The target is a DUF6968 domain-containing protein from Alphaproteobacteria.

Target sequence: MAFVERTFSAPEGEVLAHFEAPYLAPGGEYRCRWRIQWPDRISSQETAGIDSIQALMLAMRRARLDLEQSDCLKAGTLTYLDQTDLDLPPGWGLGPLYDSGRPPVE

Starting nanobody, numbered sequentially along the chain: QVQLVESGGGLVRPGGSLRLSCAASGSIYSNVWMGWYRQAPGKQRELVARIHNERYIIYADSVKGRFTISRDNAKNAVYLQMNSLKPEDTAVYYCNALPLGEDFREYWGQGTQVTVSS

This is the structural model for those sequences.
């Protein structure tokens, strides 16, 4: 099954975003676990989707939201390819299935 | 916040029918699984039926052909038509909502009793 990840750089060391293969849960939804491995901590949660693609996409979106709340990104010290765009699915702009309320503040 | 309120439970003879309704209050987006679970005394809660839209419907094997789930997106409501009821269907039936895409929090109703007995 597919296993996908991305590595970011921070002053304290590497930060790894890891996404496990989506799986079919007993309740009929697909689930995907995302994990952010910081040098000193781990953040992890599952997301649910209608199919495996949606579950993975939503997991990447949630992981991005978690990274965006980090002190490193707010300080401009969390980077991917030597710049601060995380290159993960955004919390807004994905379309009417996902966009609710107002767009994020510019 | 979402609150789910079930209705339509009651006492019915074997072979009879009941229709359960669940109304959601608050903001529920179209991108949500809704459905029904049930729990008999001394047993674990089990899936009965779930629906995302008319195309994505799941039934437990024990209810296929007898139960039909449907949803009214305009009313934020989900329904379970239960036909050919058996004593084994006796349980508390819980409405469930699992939103996709935003806050991955499951919501549960308080339950409605269904009793199938002579």
């Amino acid at each position: 099954m597919a296993f996908v990840e991305r590595t970011f750089s921070a002053p304290e060391g590497e930060v790894l975003a890891h996404f496990e293969a989506p799986y079919l849960a007993p309740g009929g939804e697909y689930r995907c676990r995302w994990r952010i491995q910081w040098p000193d901590r781990i953040s992890s949660q599952e997301t649910a989707g209608i199919d495996s693609i949606q579950a993975l996409m939503l997991a990447m979106r949630r992981a991005r939201l978690d990274l965006e709340q980090s002190d490193c990104l707010k300080a401009g010290t969390l980077t991917y390819l030597d710049q601060t765009d995380l290159d993960l699915p955004p919390g807004w702009g994905l379309g009417p299935l996902y966009d609710s309320g107002r767009p994020p503040v510019e | 916040q979402v609150q789910l309120v079930e209705s339509g439970g009651g006492l019915v003879r074997p072979g009879g029918s009941l229709r359960l309704s669940c109304a959601a209050s608050g903001s529920i987006y179209s991108n949500v699984w809704m459905g029904w679970y049930r729990q008999a005394p001394g047993k674990q809660r089990e899936l009965v039926a779930r629906i995302h839209n008319e195309r994505y419907i799941i039934y437990a094997d024990s209810v296929k052909g007898r139960f039909t789930i449907s949803r009214d997106n305009a009313k934020n409501a989900v329904y379970l038509q239960m036909n050919s009821l058996k004593p084994e269907d006796t349980a508390v039936y819980y409405c469930n909502a699992l939103p996709l895409g935003e806050d991955f929090r499951e919501y549960w109703g308080q339950g409605t009793q269904v009793t199938v007995s002579s």

All structures and binding effects here are computed, not measured, and may be mistaken.

## Mutant 1: Trp33Phe

Trp33Phe shrinks an aromatic side chain in the binder's CDR1. The starting design cannot be placed reliably on the target, so the tryptophan has no known partners. Once the substitution is made, the binder is predicted to grip about as tightly as this parent does. Its placement stays uncertain, and Trp33 remains.

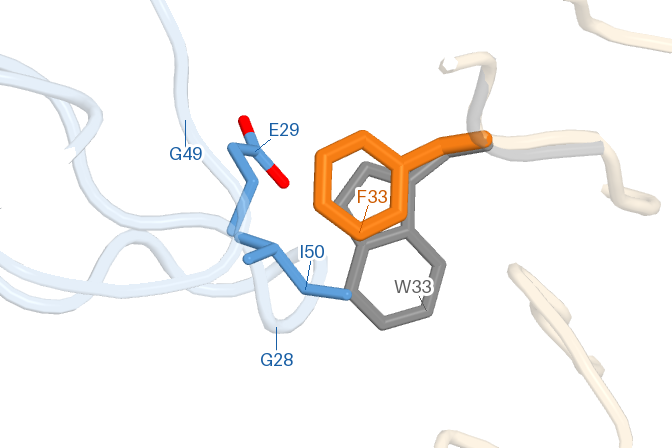
Trp33Phe, with the old side chain in gray, the new one in orange, and target Gly28, Glu29, Gly49 and Ile50 in blue. Dashes in these pictures mark polar contacts in a single prediction; the text counts only contacts that most of the models share.

## Mutant 2: Trp33Tyr

Trp33Tyr tries a ring with a hydroxyl at the same position. Predicted binding resembles the parent's. Neither smaller aromatic settles the binder onto the target, and the parent is unchanged.

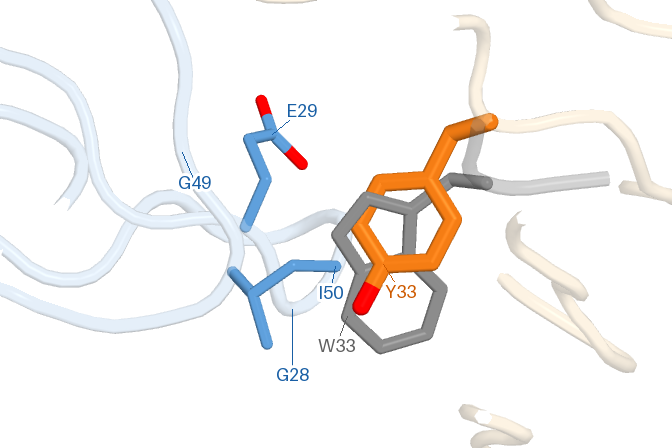
Trp33Tyr with target Gly28, Glu29, Gly49 and Ile50.

## Mutant 3: Arg50Leu + Leu100Trp

Arg50Leu removes a positive charge from CDR2, while Leu100Trp adds bulk to CDR3. Neither original residue has established contacts. With these changes, predicted affinity falls. There is still no dependable structure to explain why, and the pair is dropped.

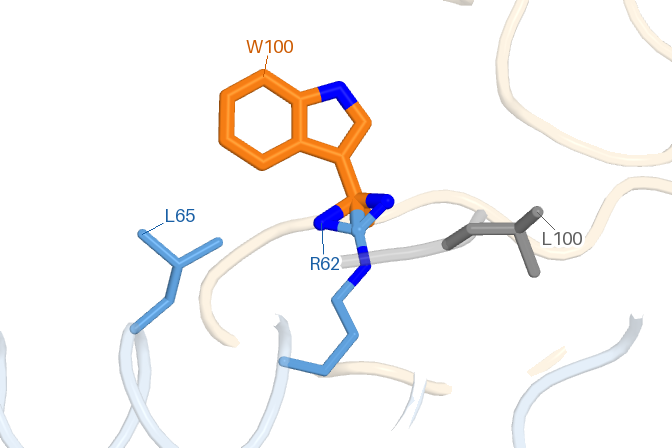
Leu100Trp with target Arg62 and Leu65, the old binder overlaid on the new pose.

## Mutant 4: Leu98Arg + Phe104Leu

Leu98Arg + Phe104Leu adds a charge and removes a ring in CDR3, whose partners are still unknown. The model suggests a less potent binder than the parent. Placement remains unresolved, neither substitution can be singled out, and both are discarded.

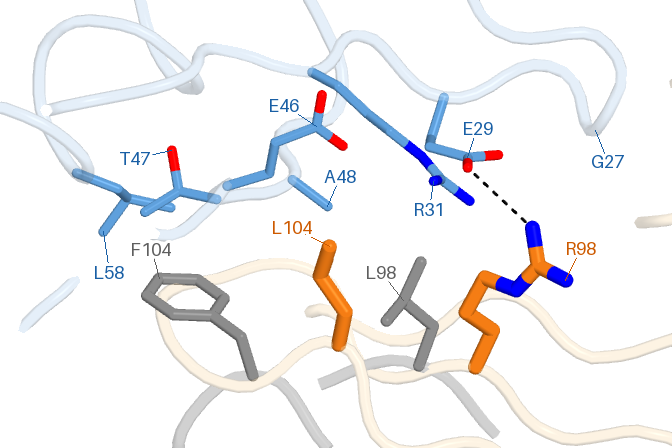
Leu98Arg + Phe104Leu with target residues including Glu29, Arg31, Thr47 and Ala48.

## Mutant 5: Tyr56Arg

Tyr56Arg replaces a CDR2 aromatic, also without assigned contacts, with a long, positively charged side chain. The predicted effect on binding is an improvement.

A credible complex now emerges, with Arg56 resting against Ile50 in a target loop. Arginine's flexible hydrocarbon stem may fit that nonpolar side chain better than a rigid ring does, though this contact alone hardly explains the whole pose. This mutant becomes the parent.

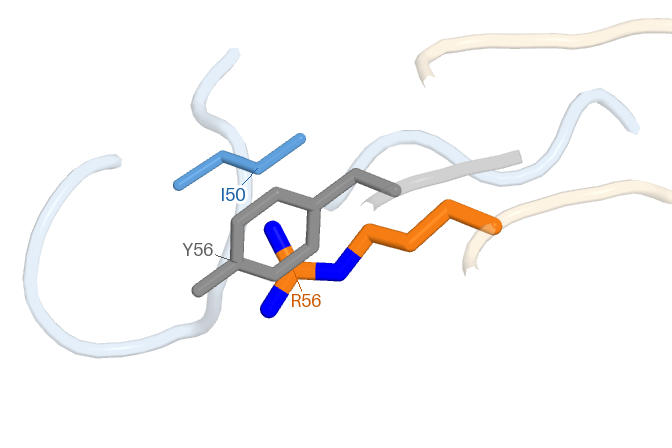
Tyr56Arg with target Ile50.

## Mutant 6: Ile58Tyr

Ile58Tyr enlarges a CDR2 residue that lies against Gly28 in a target strand. The modelled grip loosens sharply, and the binder loses its defined position. Glycine leaves the target's backbone exposed, and compact isoleucine may suit that surface better than a long ring. Ile58 stays.

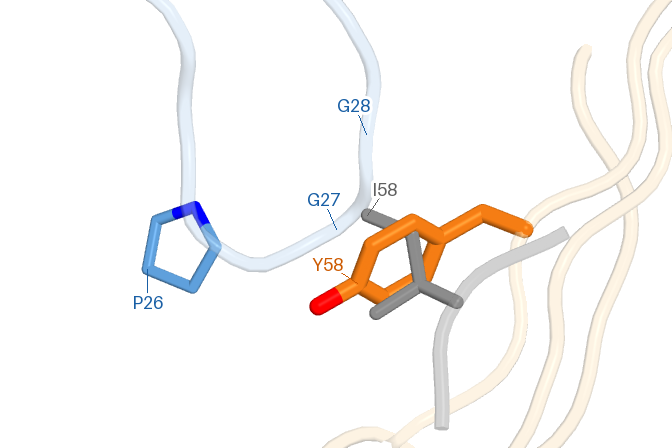
Ile58Tyr with target Pro26, Gly27 and Gly28.

## Mutant 7: Arg50Tyr

The binder's Arg50 touches target Gly27, hydrogen-bonds to its backbone and forms a salt bridge with target Glu29. Once Arg50Tyr is made, the binder is expected to grip far more loosely than the parent. No reliable pose survives. Tyrosine can donate a hydrogen bond but cannot pair charges with glutamate, a likely reason for the loss. Arg50 is kept.

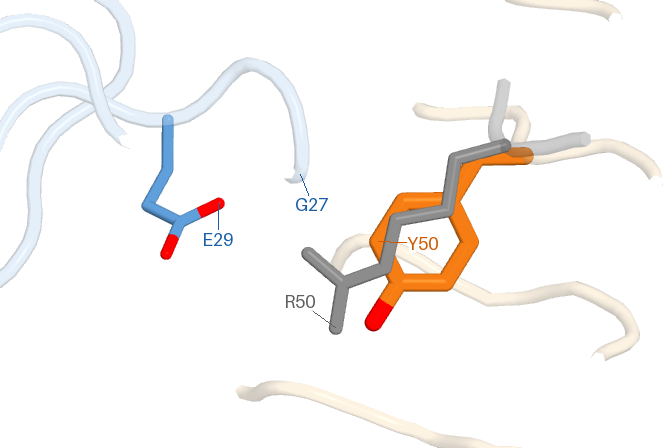
Arg50Tyr with target Gly27 and Glu29.

## Mutant 8: Gly101Met

Gly101Met adds a side chain to a CDR3 residue whose backbone hydrogen-bonds to that of target Ala48. Predicted binding far surpasses the parent's.

Met101 trades that bond for contact with target Pro103, whose nonpolar ring suits a flexible, greasy neighbor. Elsewhere, binder Tyr29 meets target Arg102, while binder Glu102 lies against target Arg61 and forms a salt bridge with Arg102. Methionine probably helps both through its own contact and by settling CDR3 into a better shape. This is the new parent.

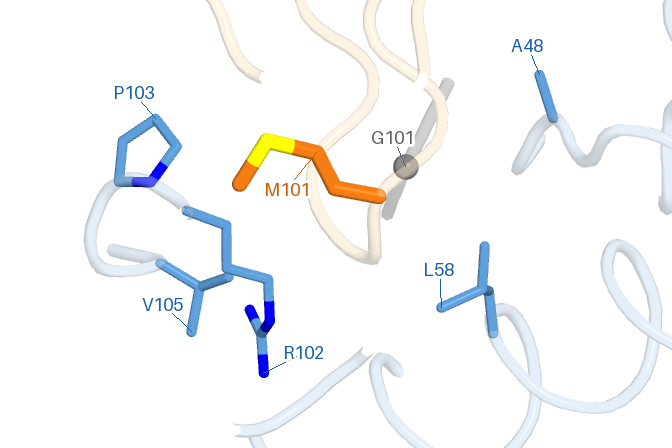
Gly101Met with target Ala48, Leu58, Arg102, Pro103 and Val105.

## Mutant 9: Ile58Tyr

Ile58Tyr is now made alongside Met101, in a parent whose Ile58 still lies against target Gly28. Computed affinity falls.

Tyr58 only grazes target Pro26 and Gly27, and binder Arg50 loses its hydrogen bond to Gly27. Binder Met101 shifts from target Pro103 to Tyr98, and binder Glu102 reaches target Leu65. The ring seems to nudge the binder away from useful contacts, so it is not adopted.

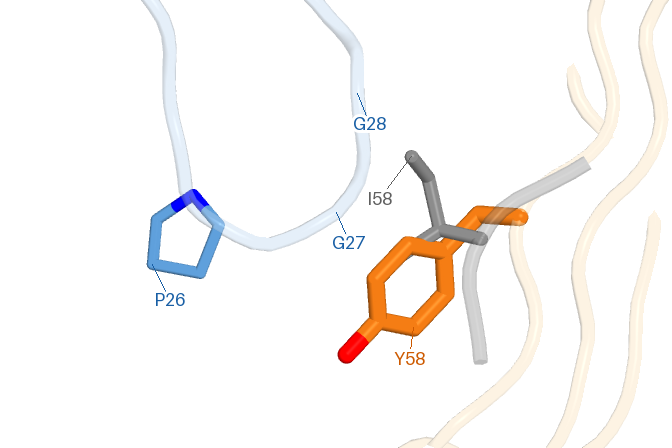
Ile58Tyr with target Pro26, Gly27 and Gly28.

## Mutant 10: His52Gly + Arg105Ile

His52Gly removes a CDR2 side chain that touches target Ile50. Arg105Ile replaces a CDR3 residue that hydrogen-bonds to the backbone of target Pro104. Together they are predicted to make the binder far less potent, and its placement becomes uncertain. Glycine cannot cover Ile50, and isoleucine's side chain cannot hydrogen-bond, so either could be responsible. The parent stands.

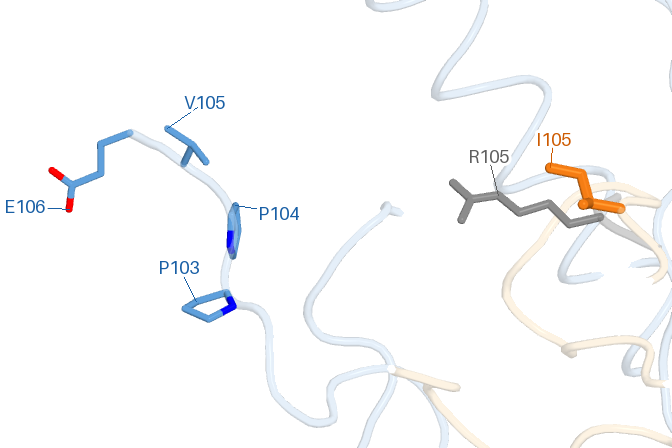
Arg105Ile with target Pro103, Pro104, Val105 and Glu106.

## Mutant 11: Glu102Arg

Glu102Arg reverses a CDR3 charge. The glutamate touches target Leu58, Arg61, Arg62 and Val105, and forms salt bridges with target Arg61 and Arg102. The computed effect on binding is a large reduction.

The new arginine hydrogen-bonds to the backbone of target Tyr98 but sits against the like-charged Arg61. Binder Tyr29, Asn31 and Trp33 lose contacts, while Met101 and Phe104 find new ones. Swapping attraction for repulsion in this arginine-rich patch is the likely cause, and Glu102 stays.

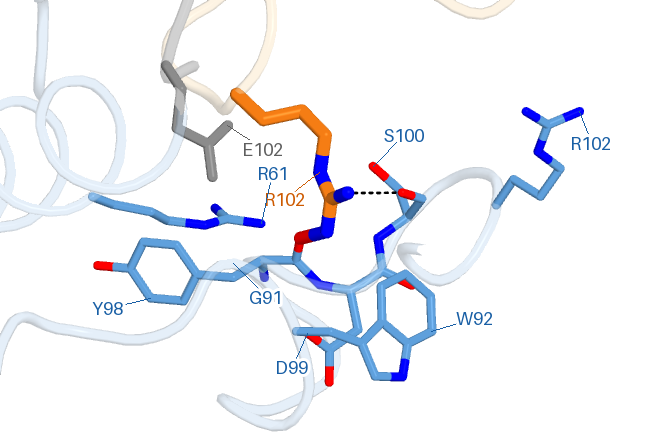
Glu102Arg with target residues including Arg61, Tyr98 and Arg102.

## Mutant 12: Pro99Val

Pro99Val alters a CDR3 residue with no consistent target contact. The predicted grip loosens greatly.

Valine makes no lasting contact either, yet binder Met101 leaves target Pro103, and binder Glu102 loses its salt bridge to target Arg102. Proline restricts the backbone, so it probably holds the loop in a shape that presents these neighbors well. It is retained.

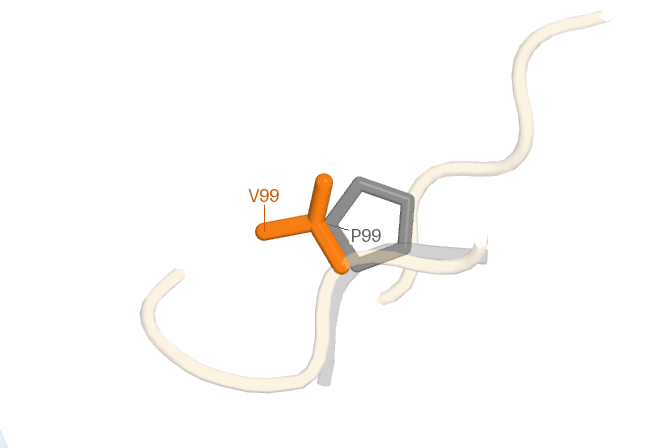
Pro99Val, with no target residue near enough to draw.

## Mutant 13: Arg50His

Arg50His shortens the binder side chain that links target Gly27 and Glu29. Once it is made, the binder is predicted to grip more loosely than the parent.

His50 keeps the Gly27 contact and hydrogen bond, but not the salt bridge. Binder Asn31 and Met101 also lose contacts, while Leu47 reaches target Gly27 and binder Glu106 pairs with target Arg31. Histidine is mostly neutral, so this result, like the tyrosine one, suggests that the charge matters. Arg50 stays.

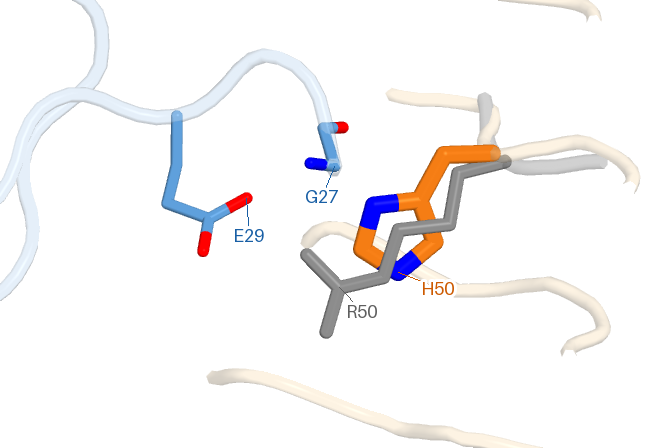
Arg50His with target Gly27 and Glu29.

## Mutant 14: Trp33Leu + Leu100Met

Trp33Leu trims a CDR1 residue that covers target Gly28, Glu29 and Ile50. Leu100Met unbranches a CDR3 residue lying along target Ala48, Gly49 and Ile50. Predicted binding surpasses the parent's.

Leu33 only brushes Glu29 and Ile50, while Met100 keeps its predecessor's partners. Binder Asn31 swaps a hydrogen bond to target Gln54 for contact with Leu97. Binder Leu47 takes over from Arg50 in nestling against target Gly27, and binder Glu102 reaches target Leu65. Less bulk and more flexibility may let the surfaces settle together, but neither substitution can be credited alone. Both enter the parent.

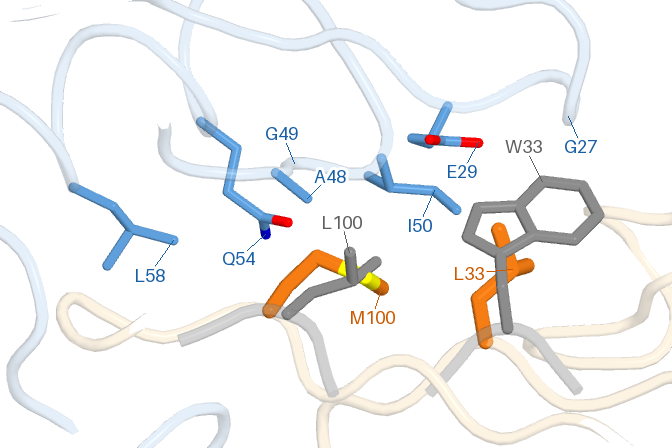
Trp33Leu + Leu100Met with target residues including Glu29, Ala48, Gly49 and Ile50.

## Mutant 15: Ile58Tyr + Phe104Pro

Ile58Tyr changes the residue against target Gly28, and Phe104Pro replaces a CDR3 ring resting on target Arg31 and Gln45. Modelled affinity falls.

Tyr58 touches Gly28 and hydrogen-bonds to its backbone, while the new proline meets target Thr47 and Ala48. CDR3 rearranges: Pro99, Met100 and Met101 gain contacts, but Leu98 leaves target Ala48 and Glu102 no longer lies against target Arg61 and Leu65. The gains apparently do not cover the losses, and the pair is dropped.

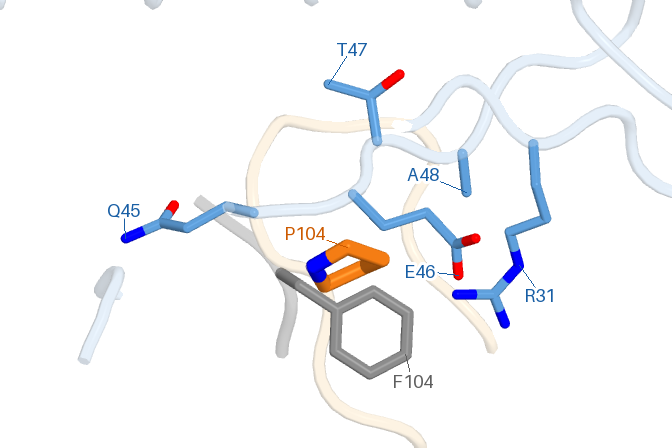
Phe104Pro with target Arg31, Gln45, Glu46, Thr47 and Ala48.

## Mutant 16: Tyr29Trp + Leu98Phe

Tyr29Trp enlarges a CDR1 residue nestled against target Tyr98, Gly101, Arg102 and Pro103. Leu98Phe enlarges a CDR3 residue touching target Glu29 and Ala48. The pair is predicted to leave the binder much less potent.

Phe98 keeps its partners, but Trp29 finds no stable ones. Binder Leu47, Met101 and Asp103 also lose contacts, despite gains by Asn31 and Phe104. Tryptophan may be too large for the tyrosine's niche, although Phe98 could contribute too. Neither is kept.

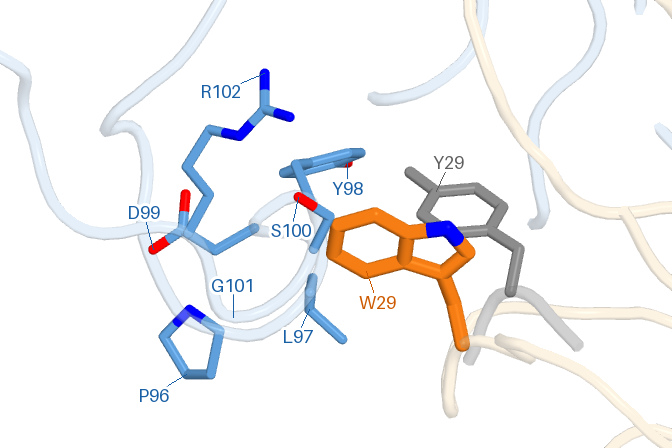
Tyr29Trp with the target stretch from Pro96 to Arg102.

## Mutant 17: Ile58Val + Met101Gly

Ile58Val shortens the side chain against target Gly28, and Met101Gly removes the one against target Pro103. The predicted effect is a large reduction in binding, and the complex is no longer well defined. Undoing the helpful methionine is the obvious suspect, but valine's share is unknown. The parent is unchanged.

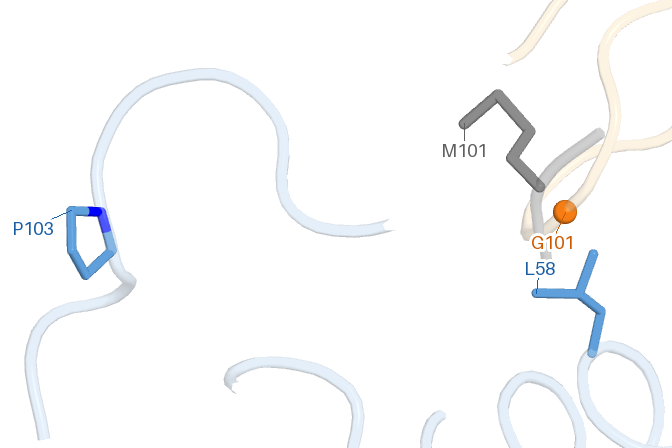
Met101Gly with target Leu58 and Pro103.

## Mutant 18: Ile58Tyr

Ile58Tyr is made by itself in the parent carrying Leu33 and Met100, where isoleucine still touches target Gly28. The computed grip loosens markedly.

Tyr58 contacts Gly28 and hydrogen-bonds to its backbone, and binder Arg50 settles against target Gly27. However, binder Asp103 and Arg105 both release target Glu106. The ring may tilt the binder, gaining a local bond at the cost of distant ones. Mutant 15 fares less badly, hinting that its Phe104Pro softens this penalty. Ile58 stays.

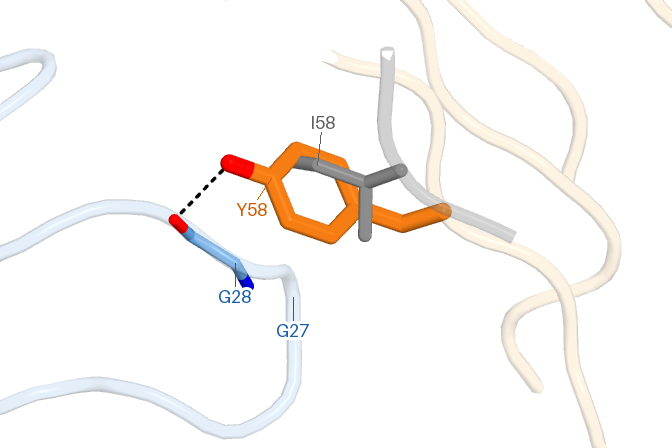
Ile58Tyr with target Gly27 and Gly28.

## What this target wants

The best design is mutant 14, carrying Trp33Leu + Tyr56Arg + Leu100Met + Gly101Met. It is predicted to bind far better than the starting nanobody, with moderate confidence in the modelled interface.

Final sequence: QVQLVESGGGLVRPGGSLRLSCAASGSIYSNVLMGWYRQAPGKQRELVARIHNERRIIYADSVKGRFTISRDNAKNAVYLQMNSLKPEDTAVYYCNALPMMEDFREYWGQGTQVTVSS

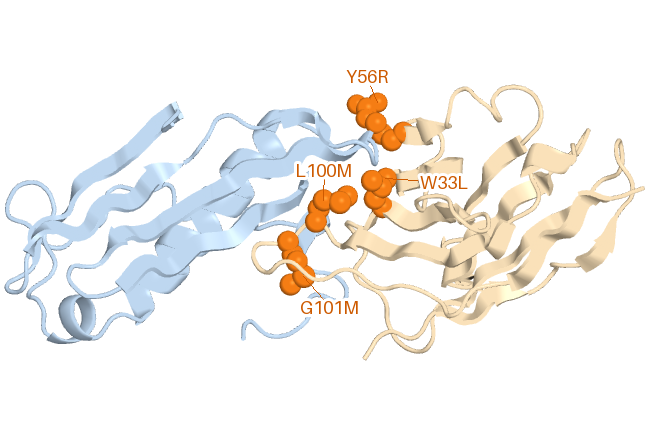
The final complex, with the target in pale blue, the binder in pale orange and the substituted side chains as orange spheres.

The predictions favor complementary charges. Binder Arg50 pairs with target Glu29, and binder Glu102 with target Arg61 and Arg102. Binder Asp103 and Arg105 add salt bridges to target Arg62 and Glu106, respectively, though neither is tested alone.

They also favor flexible side chains on the target's nonpolar spots: Met101 against Pro103, and the stem of Arg56 against Ile50. Binder His52 and Met100 help cover Ile50 too, with Met100 supported only in combination with the smaller Leu33. Binder Tyr29 fits the target's Tyr98 to Pro103 stretch, compact Ile58 suits target Gly28, and binder Pro99 appears to shape CDR3 without a steady contact of its own.

In the binder, the predictions argue against losing the charge at 50, reversing it at 102, replacing Pro99 with valine, returning to glycine at 101, or enlarging 29 and 98 together. Tyrosine at 58 lowers predicted binding in every background tried, even when it adds a hydrogen bond.